# Fitting a minibinder to an acyl carrier protein

A methionine sits amid a greasy, glutamate-bordered patch on our target, an acyl carrier protein family member from Pelosinus fermentans JBW45. A 69-residue minibinder lays two helices across it.

Target sequence: MSLKEVVNQLENIIREELRLGEGMKITYDTTLEEIGVDSITMMQLLVFIEERFGFEFGEDALLRGNMMCIHDLVDYILPRIQEDDNC

Starting binder: NPPFEDFSEEELEEMLAEHVEGFEDAKAQYRALEAAGGRGRAEMEEARRMVIEFYSSAKEIIKALKRLQ

Predicted starting complex, target first:
Amino acid sequence: MSLKEVVNQLENIIREELRLGEGMKITYDTTLEEIGVDSITMMQLLVFIEERFGFEFGEDALLRGNMMCIHDLVDYILPRIQEDDNC
Amino acid sequence: NPPFEDFSEEELEEMLAEHVEGFEDAKAQYRALEAAGGRGRAEMEEARRMVIEFYSSAKEIIKALKRLQ
Repeated sequence: MSLKEVVNQLENIIREELRLGEGMKITYDTTLEEIGVDSITMMQLLVFIEERFGFEFGEDALLRGNMMCIHDLVDYILPRIQEDDNC
Repeated sequence: NPPFEDFSEEELEEMLAEHVEGFEDAKAQYRALEAAGGRGRAEMEEARRMVIEFYSSAKEIIKALKRLQ
């Protein structure tokens, strides 16, 4: 799965599952704060990412507080789905 | 019975908010102990465990909310 496809999937989750980001462009550099993600919707976002991409967030991700932009999420997701693609 | 089956959507949303708060509080505790040099390993381990438990419970609440939609 390409980086562009991961971003498109994240945009879909944000718009359709969380019902956020209406009327704004969502790109790599878009912050979750700009989109309107708070602590509750952040939790929902993590869970929906797990379901959509087929992995579970590790303790390292759950303990960190530095997932602030779309590219932070992409950086976590890509290595975990590229391993599946290489099988 | 599935977990959280007997709760309304409004009740589940309230419970989710409570679990998210617990998650954030436990995470903040872990990070504070880590920044202090990590000497309270038992306290850090408990905070880490609480983060995981709050996340796991919140995940089930979120799944229950989706089933109502």

That methionine, Met43, meets the binder's Val20 and Phe23 from helix 1 and Tyr55, Ala58 and Ile62 from helix 2. All structures and outcomes here are computed, not measured. Each variant makes several swaps in the working design, the best binder so far, so no swap is judged alone.

## Along both helices

Does predicted binding go down after changing glutamate 24 to tyrosine, lysine 27 to glutamine, glutamate 46 to arginine and isoleucine 62 to threonine? No, it goes up, and this becomes the working design. The binder's Gln27 and Arg31 gain hydrogen bonds to the target backbone at Leu62 and Arg64, although the smaller Thr62 loses target Met43. Arg46 makes no steady contact, but shedding two glutamates may suit this acidic target.

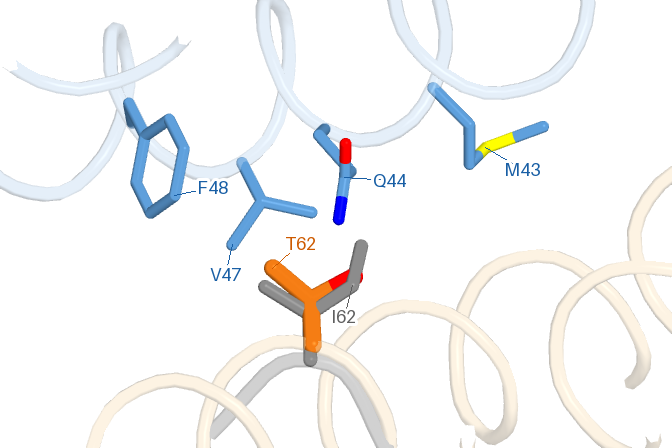
Isoleucine 62 to threonine beside target Met43, Gln44, Val47 and Phe48, with the old side chain gray, the new orange and the target blue. Dashes in these pictures mark polar contacts in a single prediction; a bond that most other predictions lack is treated as absent in the text.

Should leucine 16 to isoleucine, tyrosine 30 to aspartate and isoleucine 52 to valine go into affinity maturation? No; they seem to undermine modelled binding badly. Each position keeps its partners, but Asp30 puts a charge against the target's greasy Leu63, a likely cost. Salt bridges to target Glu59 and Glu17 also disappear.

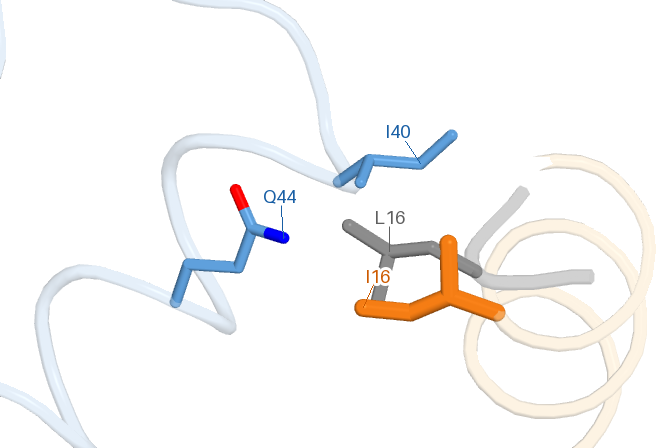
Leucine 16 to isoleucine beside target Ile40 and Gln44.

Is the binder worse after phenylalanine 23 to isoleucine, lysine 59 to asparagine and lysine 63 to tyrosine? Yes, it is predicted to bind worse. Ile23 falls short of target Leu62, and neutral Asn59 gives up salt bridges to target Glu50 and Glu56. Tyr63's new hydrogen bond to target Glu51 apparently cannot compensate.

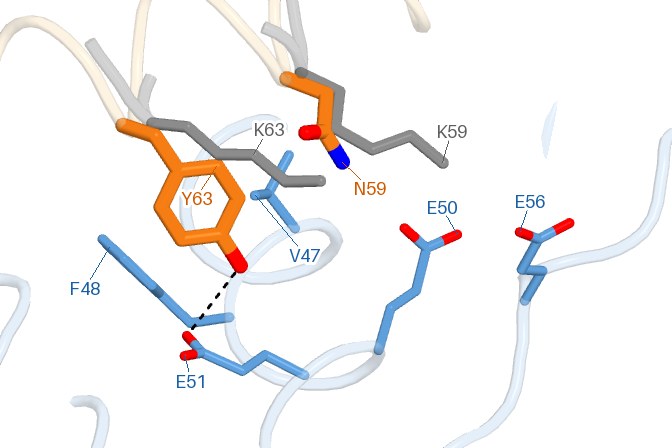
Lysine 59 to asparagine and lysine 63 to tyrosine near target Glu50, Glu51 and Glu56.

Does computed binding drop with valine 20 to serine, tyrosine 24 to arginine, tyrosine 55 to arginine and threonine 62 to tryptophan? Yes, steeply. Small, polar Ser20 loses target Ser39 and Met43. Arg55 forms a salt bridge with target Glu50 but leaves target Leu46 and Val47. Thinner central packing may contribute, as may the bulk of Trp62.

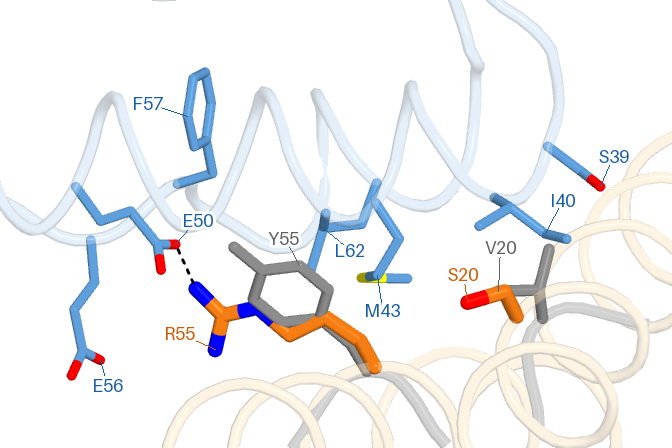
Tyrosine 55 to arginine and valine 20 to serine near target Ile40, Met43 and Glu50.

## Around the target's paired leucines

Should phenylalanine 23 to asparagine, tyrosine 30 to methionine and arginine 48 to valine be carried forward? No; predicted binding suffers greatly. Without its ring, position 23 again loses target Leu62, and Val48 cannot pair with target Glu59. The binder's Gln27 and Arg31 lose their backbone hydrogen bonds too, suggesting that this whole edge loosens.

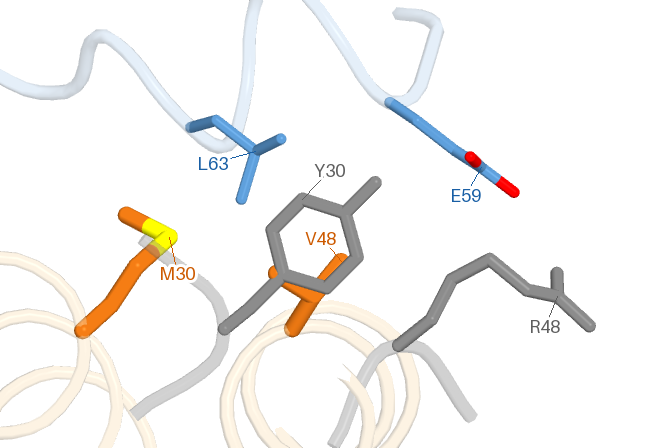
Arginine 48 to valine and tyrosine 30 to methionine near target Glu59 and Leu63.

Is a variant with alanine 17 to tryptophan, arginine 48 to leucine, valine 51 to leucine and lysine 66 to isoleucine weaker than the working design? Yes, it is modelled as far weaker. All four new side chains touch the target, but the salt bridges from Arg48 to target Glu59 and from Lys66 to target Glu17 and Glu51 are gone. Greasy contact seems a poor substitute for charge pairing.

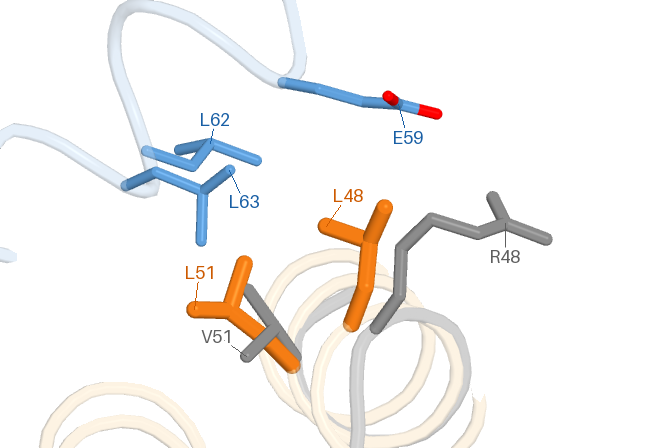
Arginine 48 to leucine and valine 51 to leucine near target Glu59, Leu62 and Leu63.

Does expected binding fall after tyrosine 24 to phenylalanine, glutamine 27 to methionine, arginine 31 to glutamine and arginine 39 to leucine? Yes, it falls. Met27 drops the hydrogen bond to target Leu62 and moves from target Leu63 to Gly65. That, or losing two positive charges, may outweigh Phe24's added contact with target Met42 and Gln31's extra backbone bond.

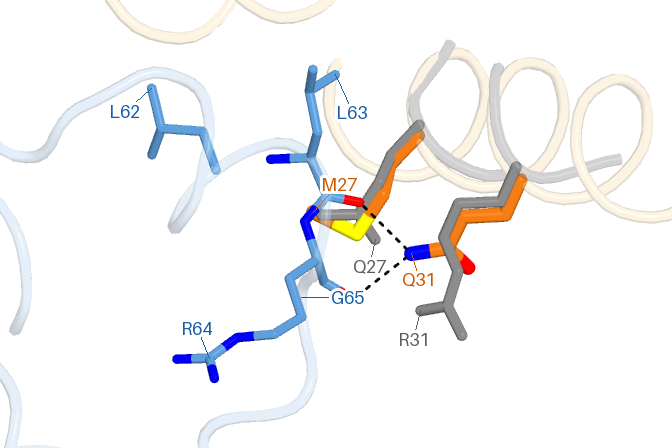
Glutamine 27 to methionine and arginine 31 to glutamine along target Leu62 through Gly65.

## The central patch and its acidic border

Do leucine 16 to glutamine, valine 20 to tyrosine, arginine 31 to tyrosine and arginine 48 to alanine belong in affinity maturation? No; they sharply weaken computed binding. Gln16 lets go of target Ile40 and Gln44, while the larger Tyr20 trades target Ser39 for Gln44. Ala48 forfeits the salt bridge to target Glu59, so the damage may come from both ends of the site.

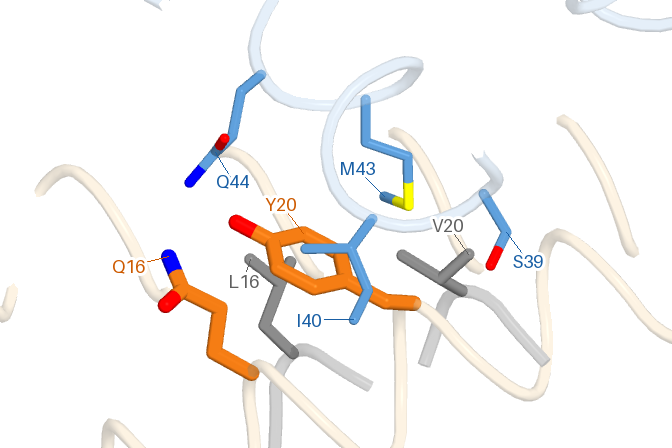
Valine 20 to tyrosine and leucine 16 to glutamine near target Ile40, Met43 and Gln44.

Is the binder poorer with valine 20 to isoleucine, phenylalanine 23 to tyrosine, valine 51 to isoleucine and lysine 59 to alanine? Yes, it is predicted to bind far worse. Ala59 loses both of lysine's salt bridges, and Tyr23 exchanges packing against target Leu62 for a backbone hydrogen bond. The binder's Leu16 also leaves target Ile40, so three small enlargements may be crowding a snug interface.

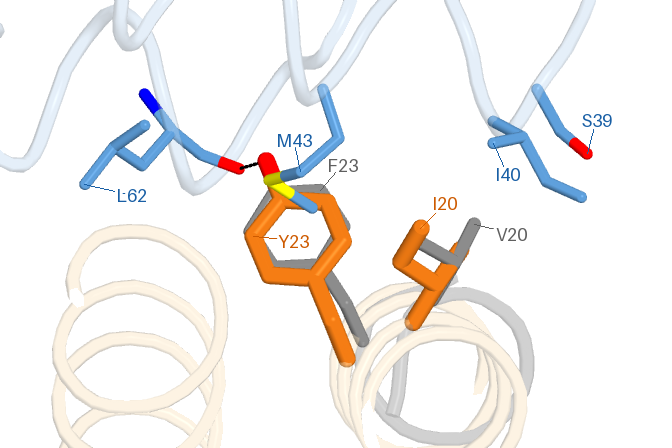
Valine 20 to isoleucine and phenylalanine 23 to tyrosine near target Ile40, Met43 and Leu62.

Does modelled binding decline after tyrosine 30 to tryptophan, tyrosine 55 to lysine and lysine 63 to leucine? No, it rises, and these swaps join the working design. Lys55 gives up target Leu46 and Val47 but still lies against Met43 and Leu62, and its charged tip pairs with target Glu50. The binder's new Leu63 covers target Val47, while Trp30 stays on the target's own Leu63. Arg55 made the same contacts as Lys55 in a much poorer variant, so the accompanying swaps probably matter.

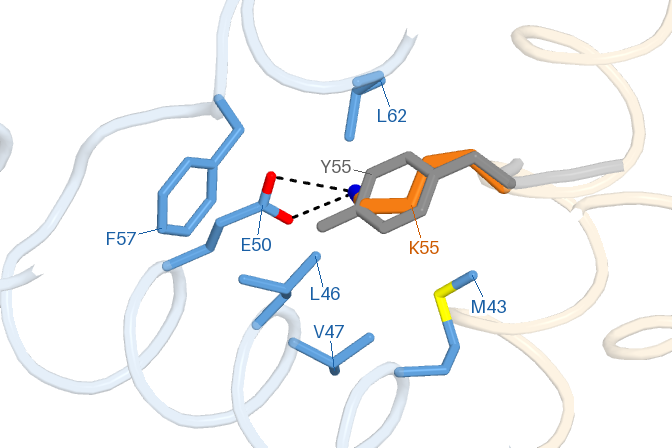
Tyrosine 55 to lysine among target Met43, Val47, Glu50 and Leu62.

Should we adopt tryptophan 30 to tyrosine, alanine 58 to glycine, threonine 62 to asparagine and lysine 66 to arginine? No; they are expected to hurt binding severely. Gly58 has no methyl to offer target Met43 and may destabilize its helix. Asn62 gains a hydrogen bond to target Gln44 but loses Phe48, and Arg66 switches from target Glu17 to Glu51.

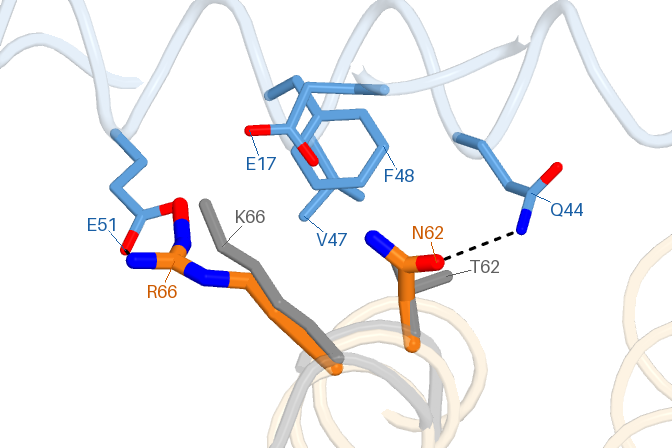
Threonine 62 to asparagine and lysine 66 to arginine near target Glu17, Gln44, Phe48 and Glu51.

## The rim and the binder's outer surface

Is the binder worse for glutamate 14 to arginine, aspartate 25 to alanine, arginine 31 to glutamine and glutamate 60 to methionine? No, predicted binding is about the same, and the working design stays. Only position 31 engages the target. Arginine there now merely grazes target Leu63 and Arg64, whereas glutamine hydrogen-bonds to both backbones, without evident benefit.

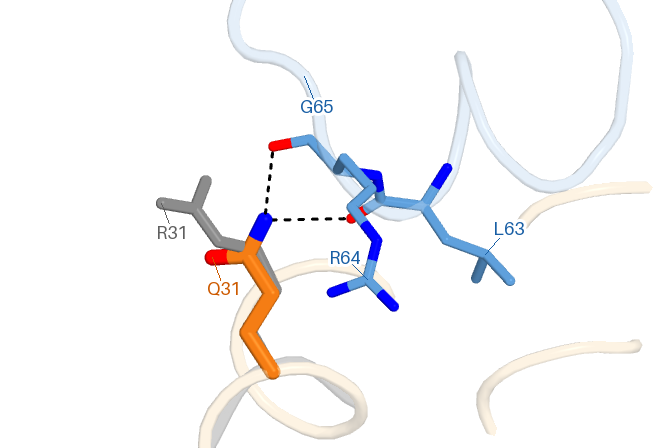
Arginine 31 to glutamine beside target Leu63, Arg64 and Gly65.

Does computed binding slip with aspartate 25 to alanine, alanine 26 to serine and arginine 31 to glutamine? No, it stays level. Ala25 and Ser26 have no lasting target partner, and Gln31 makes the same two bonds. Hydrogen bonds at a rim may do little more than replace those to water.

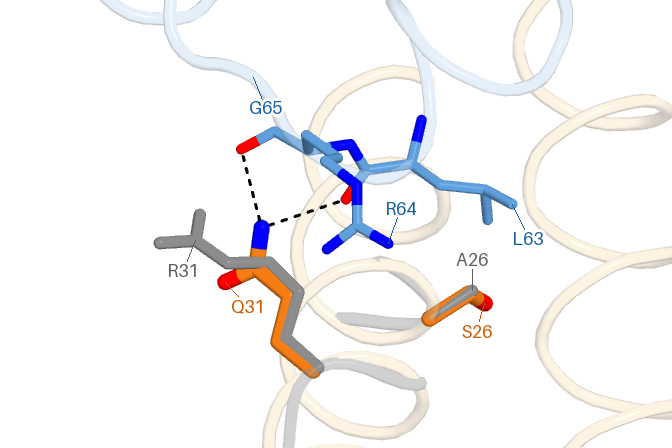
Arginine 31 to glutamine and alanine 26 to serine, with target Leu63 and Arg64.

Are aspartate 6 to leucine, alanine 26 to serine, arginine 31 to glutamine and leucine 33 to tyrosine worth including? They are optional; modelled binding seems unaffected, and they are not kept. Gln31 repeats its backbone bonds, while Leu6, in a binder loop, and Tyr33, on helix 1, find no steady hold on the target.

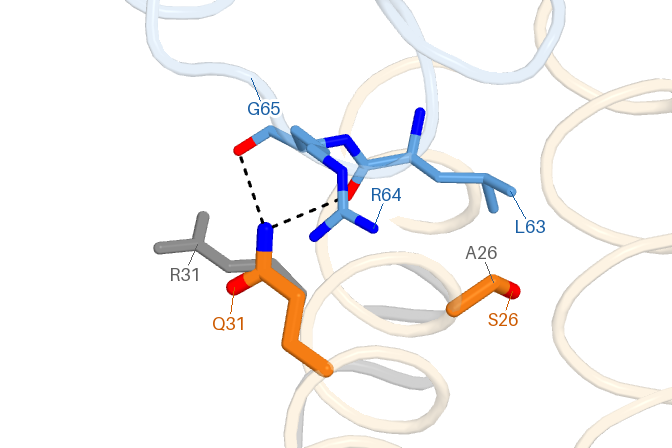
Alanine 26 to serine and arginine 31 to glutamine, with target Leu63 through Gly65.

## Opposite ends of the binding face

Is the binder weaker after leucine 16 to valine, glutamate 34 to alanine, alanine 58 to lysine and leucine 63 to phenylalanine? Yes, it is predicted to be far weaker. It cannot be placed reliably on the target, so its contacts are unknown. In the working design, Ala58 tucks against target Met43, where lysine may not fit, and Glu34 pairs with target Arg64, which alanine cannot do.

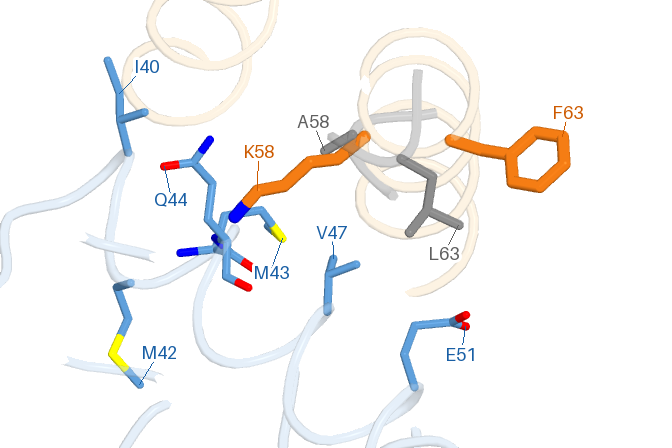
Leucine 63 to phenylalanine and alanine 58 to lysine, overlaid on the working design's pose near target Met43, Val47 and Glu51.

Does expected binding go down with glutamine 27 to arginine, tryptophan 30 to tyrosine and glutamate 34 to aspartate? No, it holds about level, leaving the working design in place. Arg27 loses the bond to target Leu62, but Tyr30 and Arg31 add hydrogen bonds nearby, perhaps balancing it. Asp34 preserves the salt bridge to target Arg64.

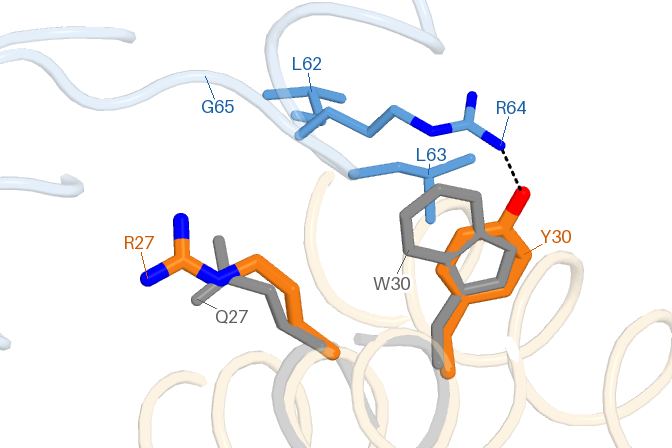
Glutamine 27 to arginine and tryptophan 30 to tyrosine along target Leu62 through Gly65.

Should leucine 16 to tyrosine, glutamine 27 to arginine, lysine 55 to glutamine and lysine 66 to methionine enter affinity maturation? No; they cut predicted binding heavily. Gln55 loses target Met43 and Glu50, and Met66 trades the salt bridge to target Glu17 for contact with Phe48. These losses appear to outweigh Tyr16's new backbone bonds to target Ile40 and Gln44.

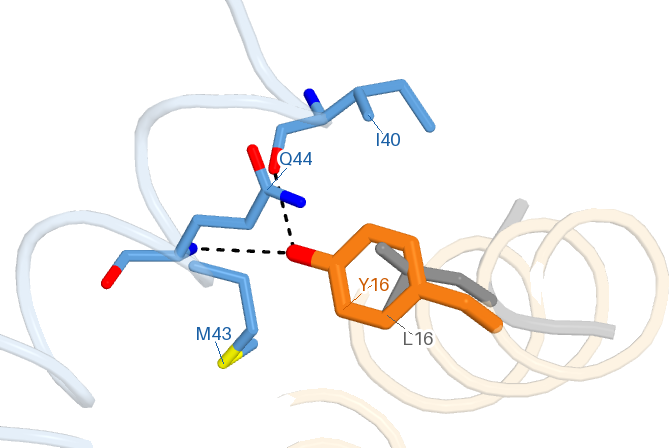
Leucine 16 to tyrosine beside target Ile40, Met43 and Gln44.

## What the target asks of a binder

The best design overall carries Tyr24, Gln27, Arg46 and Thr62 from the first variant, plus the later Trp30, Lys55 and Leu63.

Its sequence: NPPFEDFSEEELEEMLAEHVEGFYDAQAQWRALEAAGGRGRAEMERARRMVIEFKSSAKEITLALKRLQ

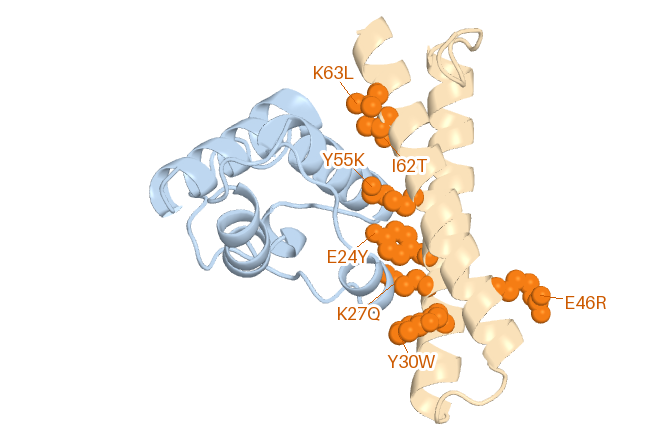
The whole complex, with the target pale blue, the binder pale orange and side chains changed from the start as orange spheres.

The predictions favor a closely fitted hydrophobic center. The binder's Leu16 and Val20 cover target Ile40, while Val20, Phe23 and little Ala58 surround target Met43. Phe23, Val51 and an aromatic at 30 share the target's Leu62 and Leu63, with Gln27 bonding to the backbone there. The binder's Thr62 and Leu63 cover target Val47.

Around that center they favor complementary charges: binder Arg48 for target Glu59, Lys55 and Lys59 for Glu50, Lys66 for Glu17, and an acid at 34 for Arg64. Binder positions 6, 14, 25, 26, 33 and 60 appear tolerant, and extra rim hydrogen bonds from 31 bring no clear gain.

Because the swaps come in groups, the warnings are inferences. Every variant that removes the positive charge at 48, 59 or 66, or replaces Leu16, Val20, Phe23 or Ala58, is predicted to bind worse, so those are the changes to avoid.